Side-chain substitutions in a nanobody designed against a bacterial DUF2442 protein

The starting design was a 120-residue nanobody directed at a bacterial DUF2442 domain-containing protein. All structures and outcomes described here are predictions from a structural model, plausible but not verified by experiment.

Target sequence: MLHIKSAEYVVDYKIWVAFDDGTSGEVDLDGVLSGPVFEPLKDIAVFRKVSVDPELETVVWPNGADLAPEFLKGLHNEQMQQVPKMHG

Starting nanobody: QVQLVESGGGLVQAGGSLRLSCAASGFPFEYLVVGWYRQAPGKQRELVAAINYGDITDYADFVEGRFTISRGNAKNTVYLQMNSLSVEDTAVYYCATTLSFNLRGEYQLWGQGTQVTVSS

Here is the predicted structure of the unmutated complex.
Amino acid sequence: MLHIKSAEYVVDYKIWVAFDDGTSGEVDLDGVLSGPVFEPLKDIAVFRKVSVDPELETVVWPNGADLAPEFLKGLHNEQMQQVPKMHG
Amino acid sequence: QVQLVESGGGLVQAGGSLRLSCAASGFPFEYLVVGWYRQAPGKQRELVAAINYGDITDYADFVEGRFTISRGNAKNTVYLQMNSLSVEDTAVYYCATTLSFNLRGEYQLWGQGTQVTVSS
């Protein structure tokens, strides 16, 4: 099972995450923050308060939102493989 | 973009069985948490079962051991095996995915649904 060792706010809706498998990288959460639990994170003042819960070992925000480490890994991998986005 | 497509619904006699499938595309399937919800006419959607990345499952109390959720990662599909069906199981069944560690949290992406009708 994958765990997050550390997470830091970078800029806009981007965070830097380190996984316990020895990998790390930036994850862009723009477009991910929808629905009642995640929409409040669109406020940068809330979003930048990202942290790692020491018991869950994943990223959390003050309103109780969390993202699973496996989702973050998958999103990071997909974003590393993407060409520059074309807005449609 | 994650897409979810349900299949396997239909008409079945009470006591019978159905196997629902939820096919996911547009995102690496092994990184998705998938849940099955159902909605009967005039009722709210309710969670039936969910499965995470380590095959940890959670079931609603009303399932009472009759349904089994499973993941077929090679086919990018999640299954709901429904046995001992009764008229109360009649509903539209939806698959959905959540980004959260919590299997009973908010689900963000939803399929179109598949009808299950159980006749007496």

Residues are numbered sequentially along each chain, without an antibody numbering scheme. In the nanobody's CDR3, L99 lay against target L67 and F71 and shared a backbone hydrogen bond with target A68. Binder S100 and the backbone of F101 both hydrogen-bonded to target D66, while E106 and Q108 met the target loop spanning G35 to F38. In CDR1, F27, P28 and Y31 lined the target helix between E70 and E78. From CDR2, Y53 rested on target A68 and E70. Each variant was made from, and compared with, the parent sequence, meaning the best design up to that point.

1. Our calculations indicated that F101A was neutral toward complex formation. Removing the CDR3 ring gave up a contact with target L56, but alanine touched target A68 and kept the hydrogen bond to D66. That bond used the binder's main chain, which may explain why the ring was dispensable. The parent sequence was retained.

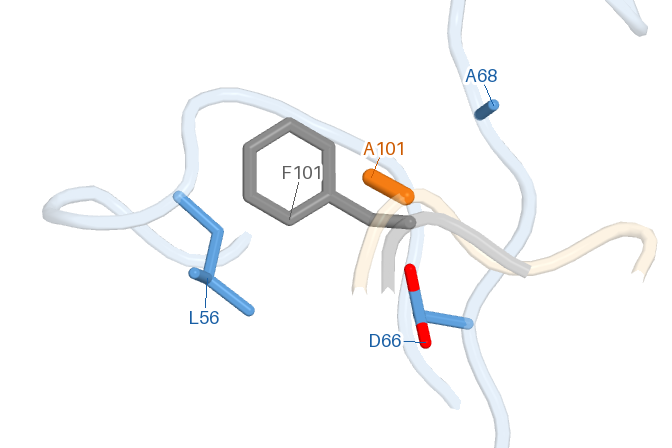
F101A near target L56, D66 and A68, with the old side chain in gray, the new one in orange and target residues in blue. Only one of the repeated predictions is pictured each time, with dashes for its possible hydrogen bonds; some don't hold up in repeat predictions, and the text doesn't count them.

2. For F27T, predicted binding to the target was lower. The CDR1 phenylalanine had covered F71, G74, L75 and E78 on the target helix, and the variant could not be placed reliably. Threonine, short and partly polar, was probably a poor substitute for so broad a nonpolar surface.

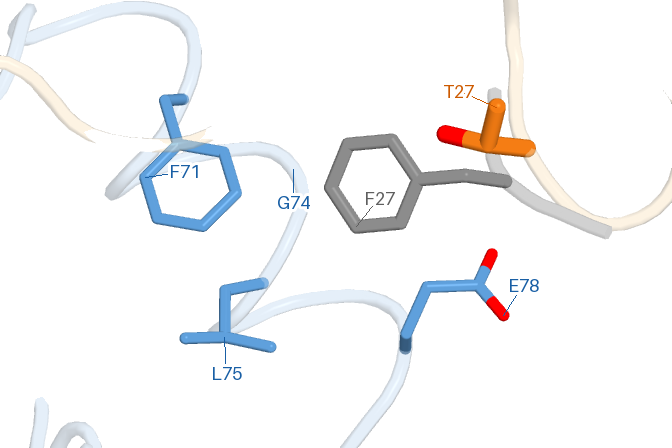
F27T, laid onto the parent's pose, with target F71, G74, L75 and E78.

3. Y53R/L99K weakened the modelled interaction, leaving no dependable binding geometry. Binder Y53 had contacted target A68 and E70, and L99 the hydrophobic target pair L67 and F71. Burying a lysine charge against that pair would be costly, although the effects of the two substitutions could not be separated.

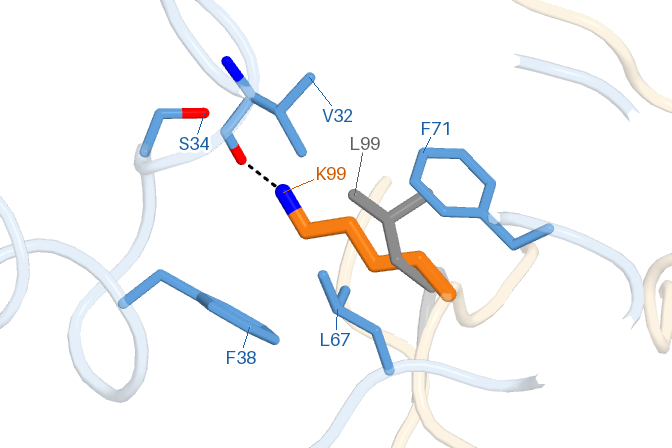
L99K with target V32, S34, F38, L67 and F71.

4. For the Y31F/S100V variant, binding was predicted to deteriorate. Each substitution removed a hydroxyl group, one from the tyrosine lying on target E70, K73 and G74, the other from the serine that hydrogen-bonded to target D66. Losing a donor beside a carboxylate was a plausible cause, but the complex was too uncertain to show this, and either change could have contributed.

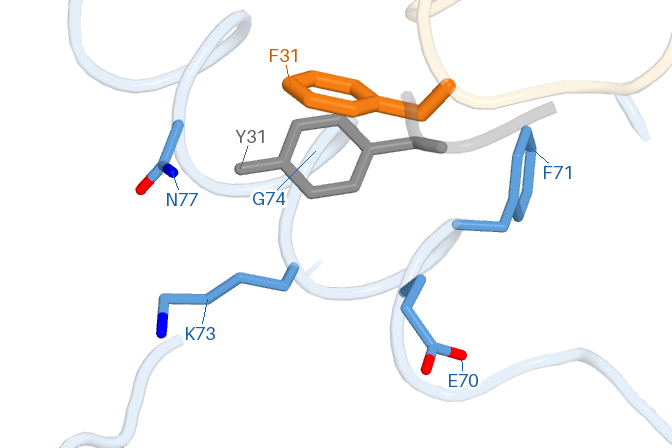
Y31F with target E70, F71, K73, G74 and N77.

5. The calculations showed L99T to be roughly neutral toward complex formation, and it was not adopted. Threonine preserved the backbone bond to target A68 and the contact with F71, but no longer packed against L67. A smaller, uncharged side chain thus seemed sufficient to hold this part of CDR3 in place.

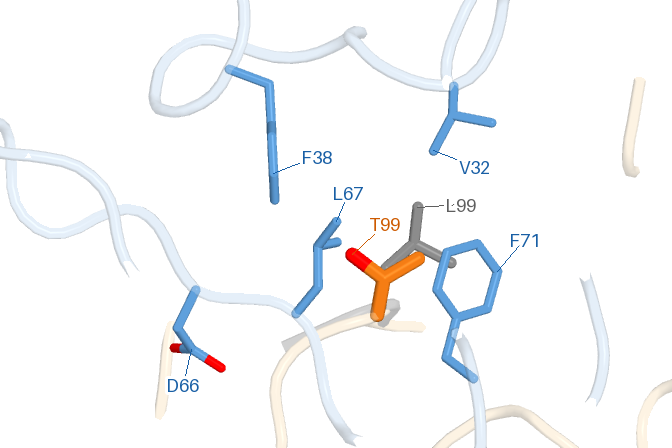
L99T with target V32, F38, D66, L67 and F71.

6. For P28R/S100H, computed binding was lower. In the parent sequence, P28 touched target E78 and S100 hydrogen-bonded to target D66. Arginine and histidine can both partner acidic residues, yet no convincing arrangement emerged, so the contacts did not identify the cause.

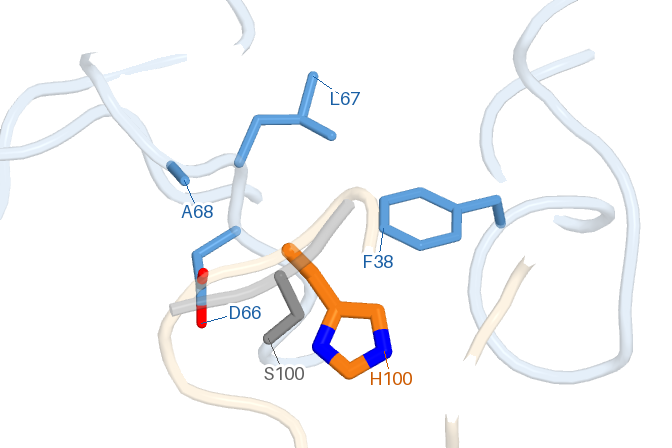
S100H with target F38, D66, L67 and A68.

7. The main predicted effect of F27H was a weaker interaction, and the nanobody's position became uncertain. Histidine kept a flat ring where phenylalanine had met target F71 and L75, but a smaller and more polar one. Aromatic character alone was apparently insufficient on this face of the helix.

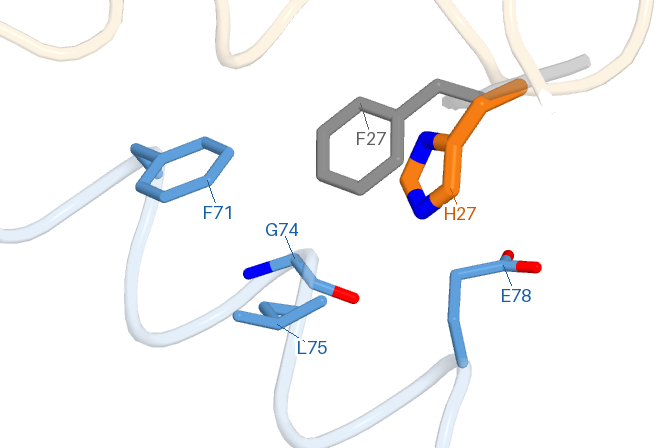
F27H, laid onto the parent's pose, with target F71, G74, L75 and E78.

8. For the F27M variant, binding was expected to persist unchanged, and the parent sequence stood. Of the phenylalanine's partners, methionine kept only target F71, while neighboring binder P28 gained a contact with target G74. Set beside threonine and histidine, this result suggested that position 27 needed a sizeable hydrophobic group, with or without a ring.

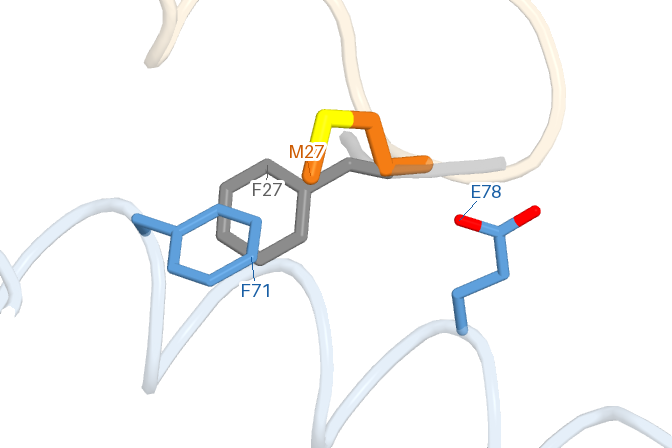
F27M with target F71 and E78, the parent nanobody laid onto the variant's pose.

9. Our calculations indicated that E106T neither favored nor disfavored complex formation, and it was not kept. The CDR3 glutamate had lain along target G35, P36 and V37 and hydrogen-bonded to the V37 backbone, whereas threonine made no lasting contact. Binder F27 also lost target G74, L75 and E78. New contacts from binder P28, L99 and N102 to target G74, F38 and L56, respectively, may have compensated.

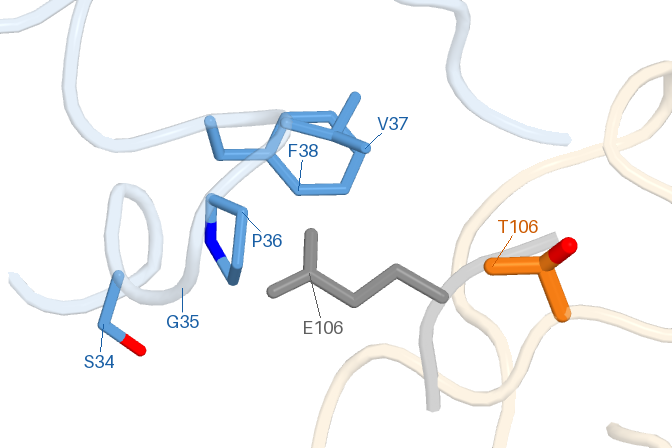
E106T beside the target loop from S34 to F38.

10. For L99I/S100H, predicted binding fell, and no well-defined complex was obtained. The first substitution reshaped the hydrophobic group facing target L67 and F71, and the second put a ring in place of the serine bonded to target D66. Both variants containing S100H had now fared worse, which cast suspicion on histidine without isolating it.

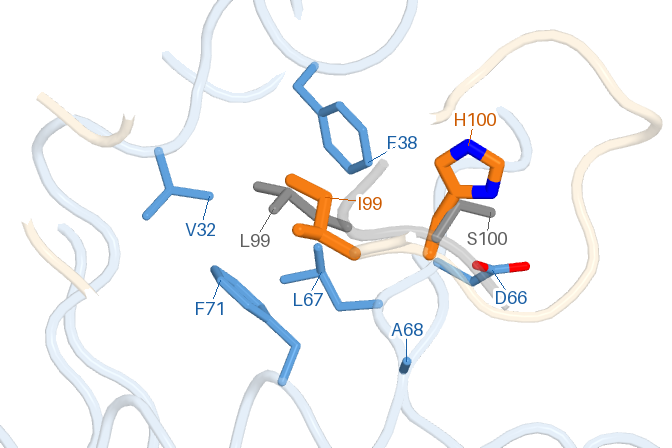
L99I/S100H with target V32, F38, D66, L67, A68 and F71.

11. E106D left the modelled interaction about as strong as before and was not carried forward. Aspartate kept the charge but, being one methylene shorter, only grazed target V37 and lost the bond to its backbone. Binder N102 and L103 picked up contacts with target L56 and V37, respectively. Once again, the glutamate's contacts appeared replaceable.

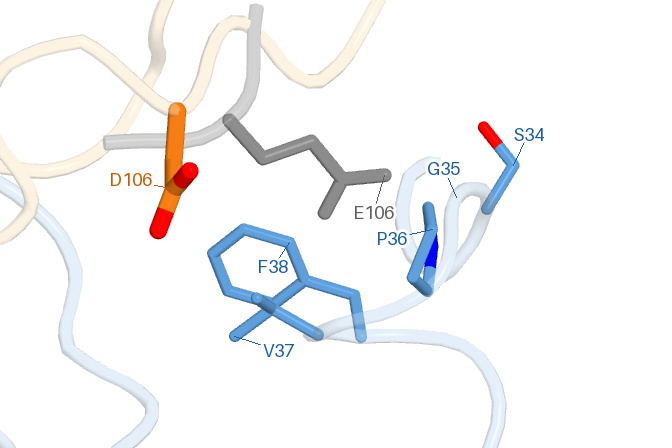
E106D beside the target loop from S34 to F38.

12. For the F27S variant, binding was predicted to worsen, with no reliable placement on the target. Serine offered almost no nonpolar surface to replace the ring against target F71 and L75. This agreed with the earlier substitutions at this position, among which only hydrophobic methionine was tolerated.

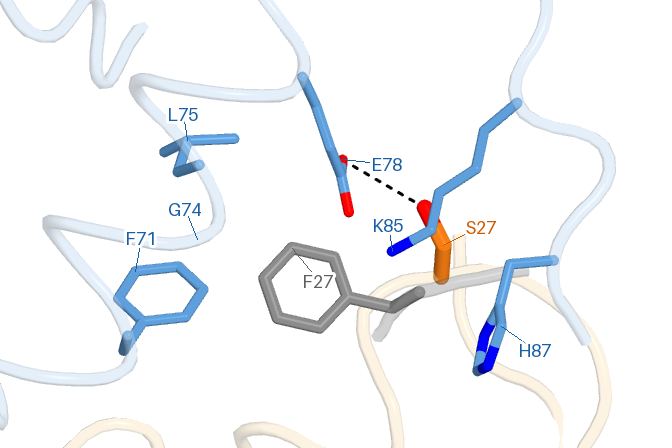
F27S with target F71, G74, L75, E78, K85 and H87.

13. The calculations indicated that Q108V disfavored complex formation. Glutamine, late in CDR3, had rested against target F38. Valine is more hydrophobic but shorter and branched near the backbone, so it may have lacked the reach or disturbed the loop. The modelled complex was too uncertain to tell.

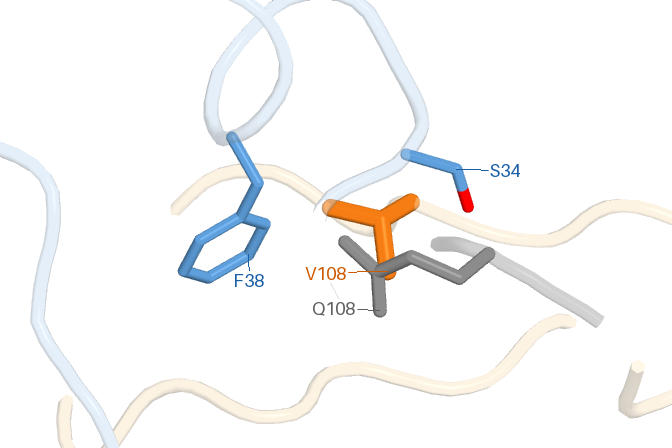
Q108V with target S34 and F38.

14. For P28Y/S100L, predicted binding held steady, and neither change was kept. Binder Y28 lay across target G74, N77, E78 and Q81 and formed a backbone hydrogen bond with G74. Leucine traded the serine's bond to target D66 for packing against F38 and D66, so that bond was not indispensable here. Binder V2 gained target V32, while F27 and Y31 lost some of their contact with the target helix. Gains and losses may have cancelled.

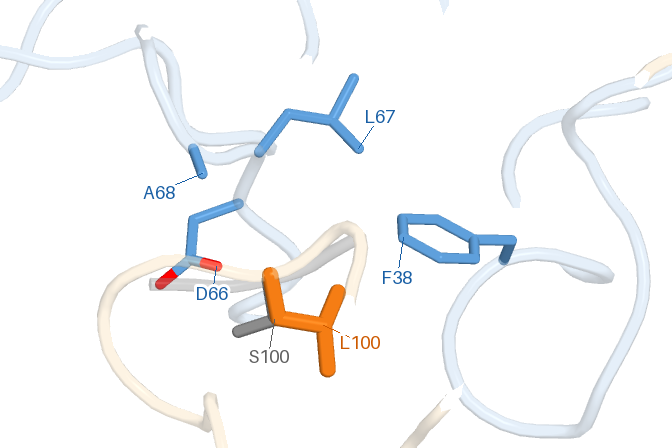
S100L with target F38, D66, L67 and A68.

15. L99I/F101A strengthened the predicted interaction and became the parent sequence. Isoleucine kept the contacts with target L67 and F71 and the backbone bond to A68, and it also reached F38. Alanine again touched target A68 in place of L56 and retained the backbone bond to D66, while binder F27 lost target G74. Because F101A alone had been neutral, the gain probably came from the fit of isoleucine, possibly helped by the smaller residue at 101.

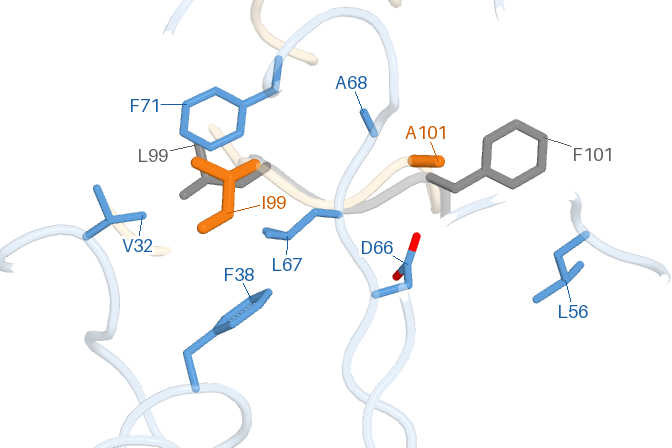
L99I/F101A with target V32, F38, L56, D66, L67, A68 and F71.

16. For the P28L/N102R variant, binding was predicted to improve greatly, and both substitutions were carried forward. Where proline had touched target E78, leucine lay on F71, G74 and L75, a nonpolar patch where glycine leaves room for an incoming side chain. In CDR3, asparagine had only brushed target D66. Arginine packed against that residue, formed a salt bridge with it and hydrogen-bonded to the backbone of target G64. Both changes suited their surroundings, and neither was tested alone.

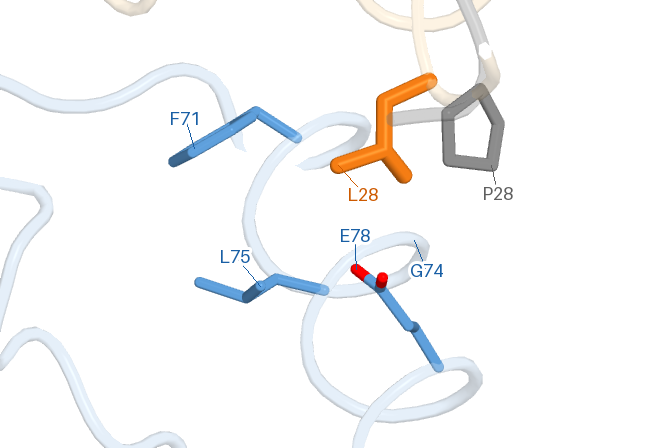
P28L with target F71, G74, L75 and E78.

17. Our calculations indicated that I99F/S100Y strongly disfavored complex formation, and no credible bound arrangement remained. Isoleucine had fitted among target F38, L67 and F71, with serine bonded to target D66. Two adjacent aromatic rings may have crowded this closely apposed segment and disrupted its backbone bonds, though their separate effects were unknown.

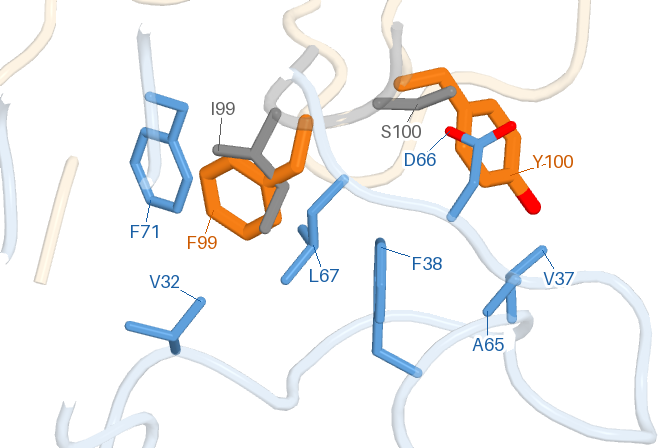
I99F/S100Y with target V32, V37, F38, A65, D66, L67 and F71.

18. For L32N/I99L, computed binding was much lower. In CDR1, L32 had packed against target F71, which asparagine scarcely reached, and binder R102 lost its packing against target D66. Leucine at 99 kept the same partners as isoleucine. The contacts therefore pointed to lost hydrophobic cover on target F71, but the reversal of the previously favorable L99I may also have mattered.

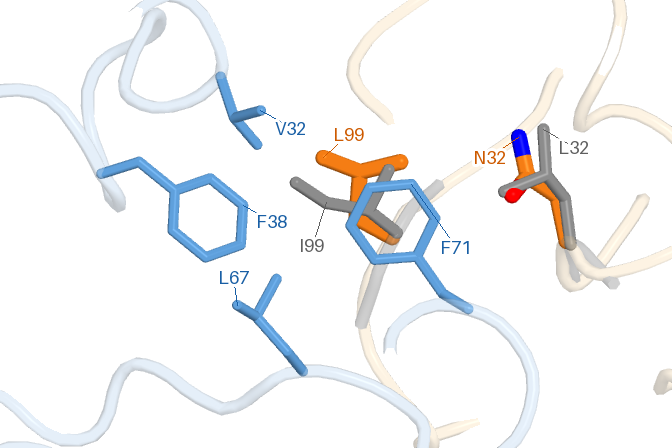
L32N/I99L with target V32, F38, L67 and F71.

19. Y53A strengthened the modelled interaction and was adopted. The CDR2 tyrosine had contacted target A68 and E70, whereas alanine touched only E70. The contacts did not explain the gain, although removing a bulky ring may have let the neighboring loops settle more comfortably.

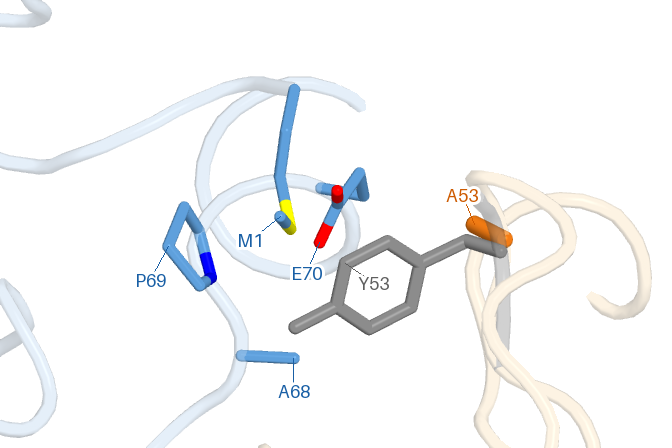
Y53A with target M1, A68, P69 and E70.

The best design overall carried P28L/Y53A/L99I/F101A/N102R. Its predicted binding was far better than that of the starting design, and its interface was modelled with confidence.

Final nanobody: QVQLVESGGGLVQAGGSLRLSCAASGFLFEYLVVGWYRQAPGKQRELVAAINAGDITDYADFVEGRFTISRGNAKNTVYLQMNSLSVEDTAVYYCATTISARLRGEYQLWGQGTQVTVSS

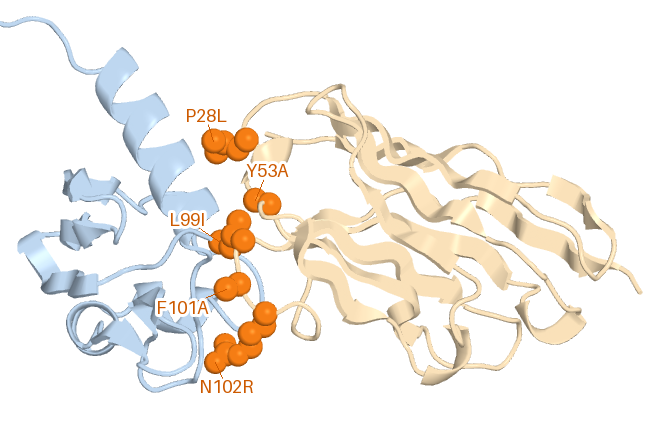
The final complex, with the target in pale blue, the nanobody in pale orange and side chains that differ from the start as orange spheres.

The predictions favored a binder that covered the target's hydrophobic surface around F38, L67, F71 and L75 with nonpolar side chains. Isoleucine suited binder position 99, and leucines at 28 and 32 extended the cover along the target helix. Position 27 did best with phenylalanine or methionine, even though F27 contacted only target E78 in the final complex.

Beside that surface, the predictions favored a polar network centered on target D66, made by serine at binder position 100, the backbone at 101 and arginine at 102, together with the backbone bond from 99 to target A68. Alanine sufficed at binder position 101 and was preferred to tyrosine at 53. Glutamine was preferred to valine at 108, whereas 106 tolerated shorter polar residues. The clearest thing to avoid was a polar side chain at 27. On the weaker evidence of paired substitutions, the predictions also argued against lysine or phenylalanine at 99, a ring at 100 and a polar replacement for leucine at 32.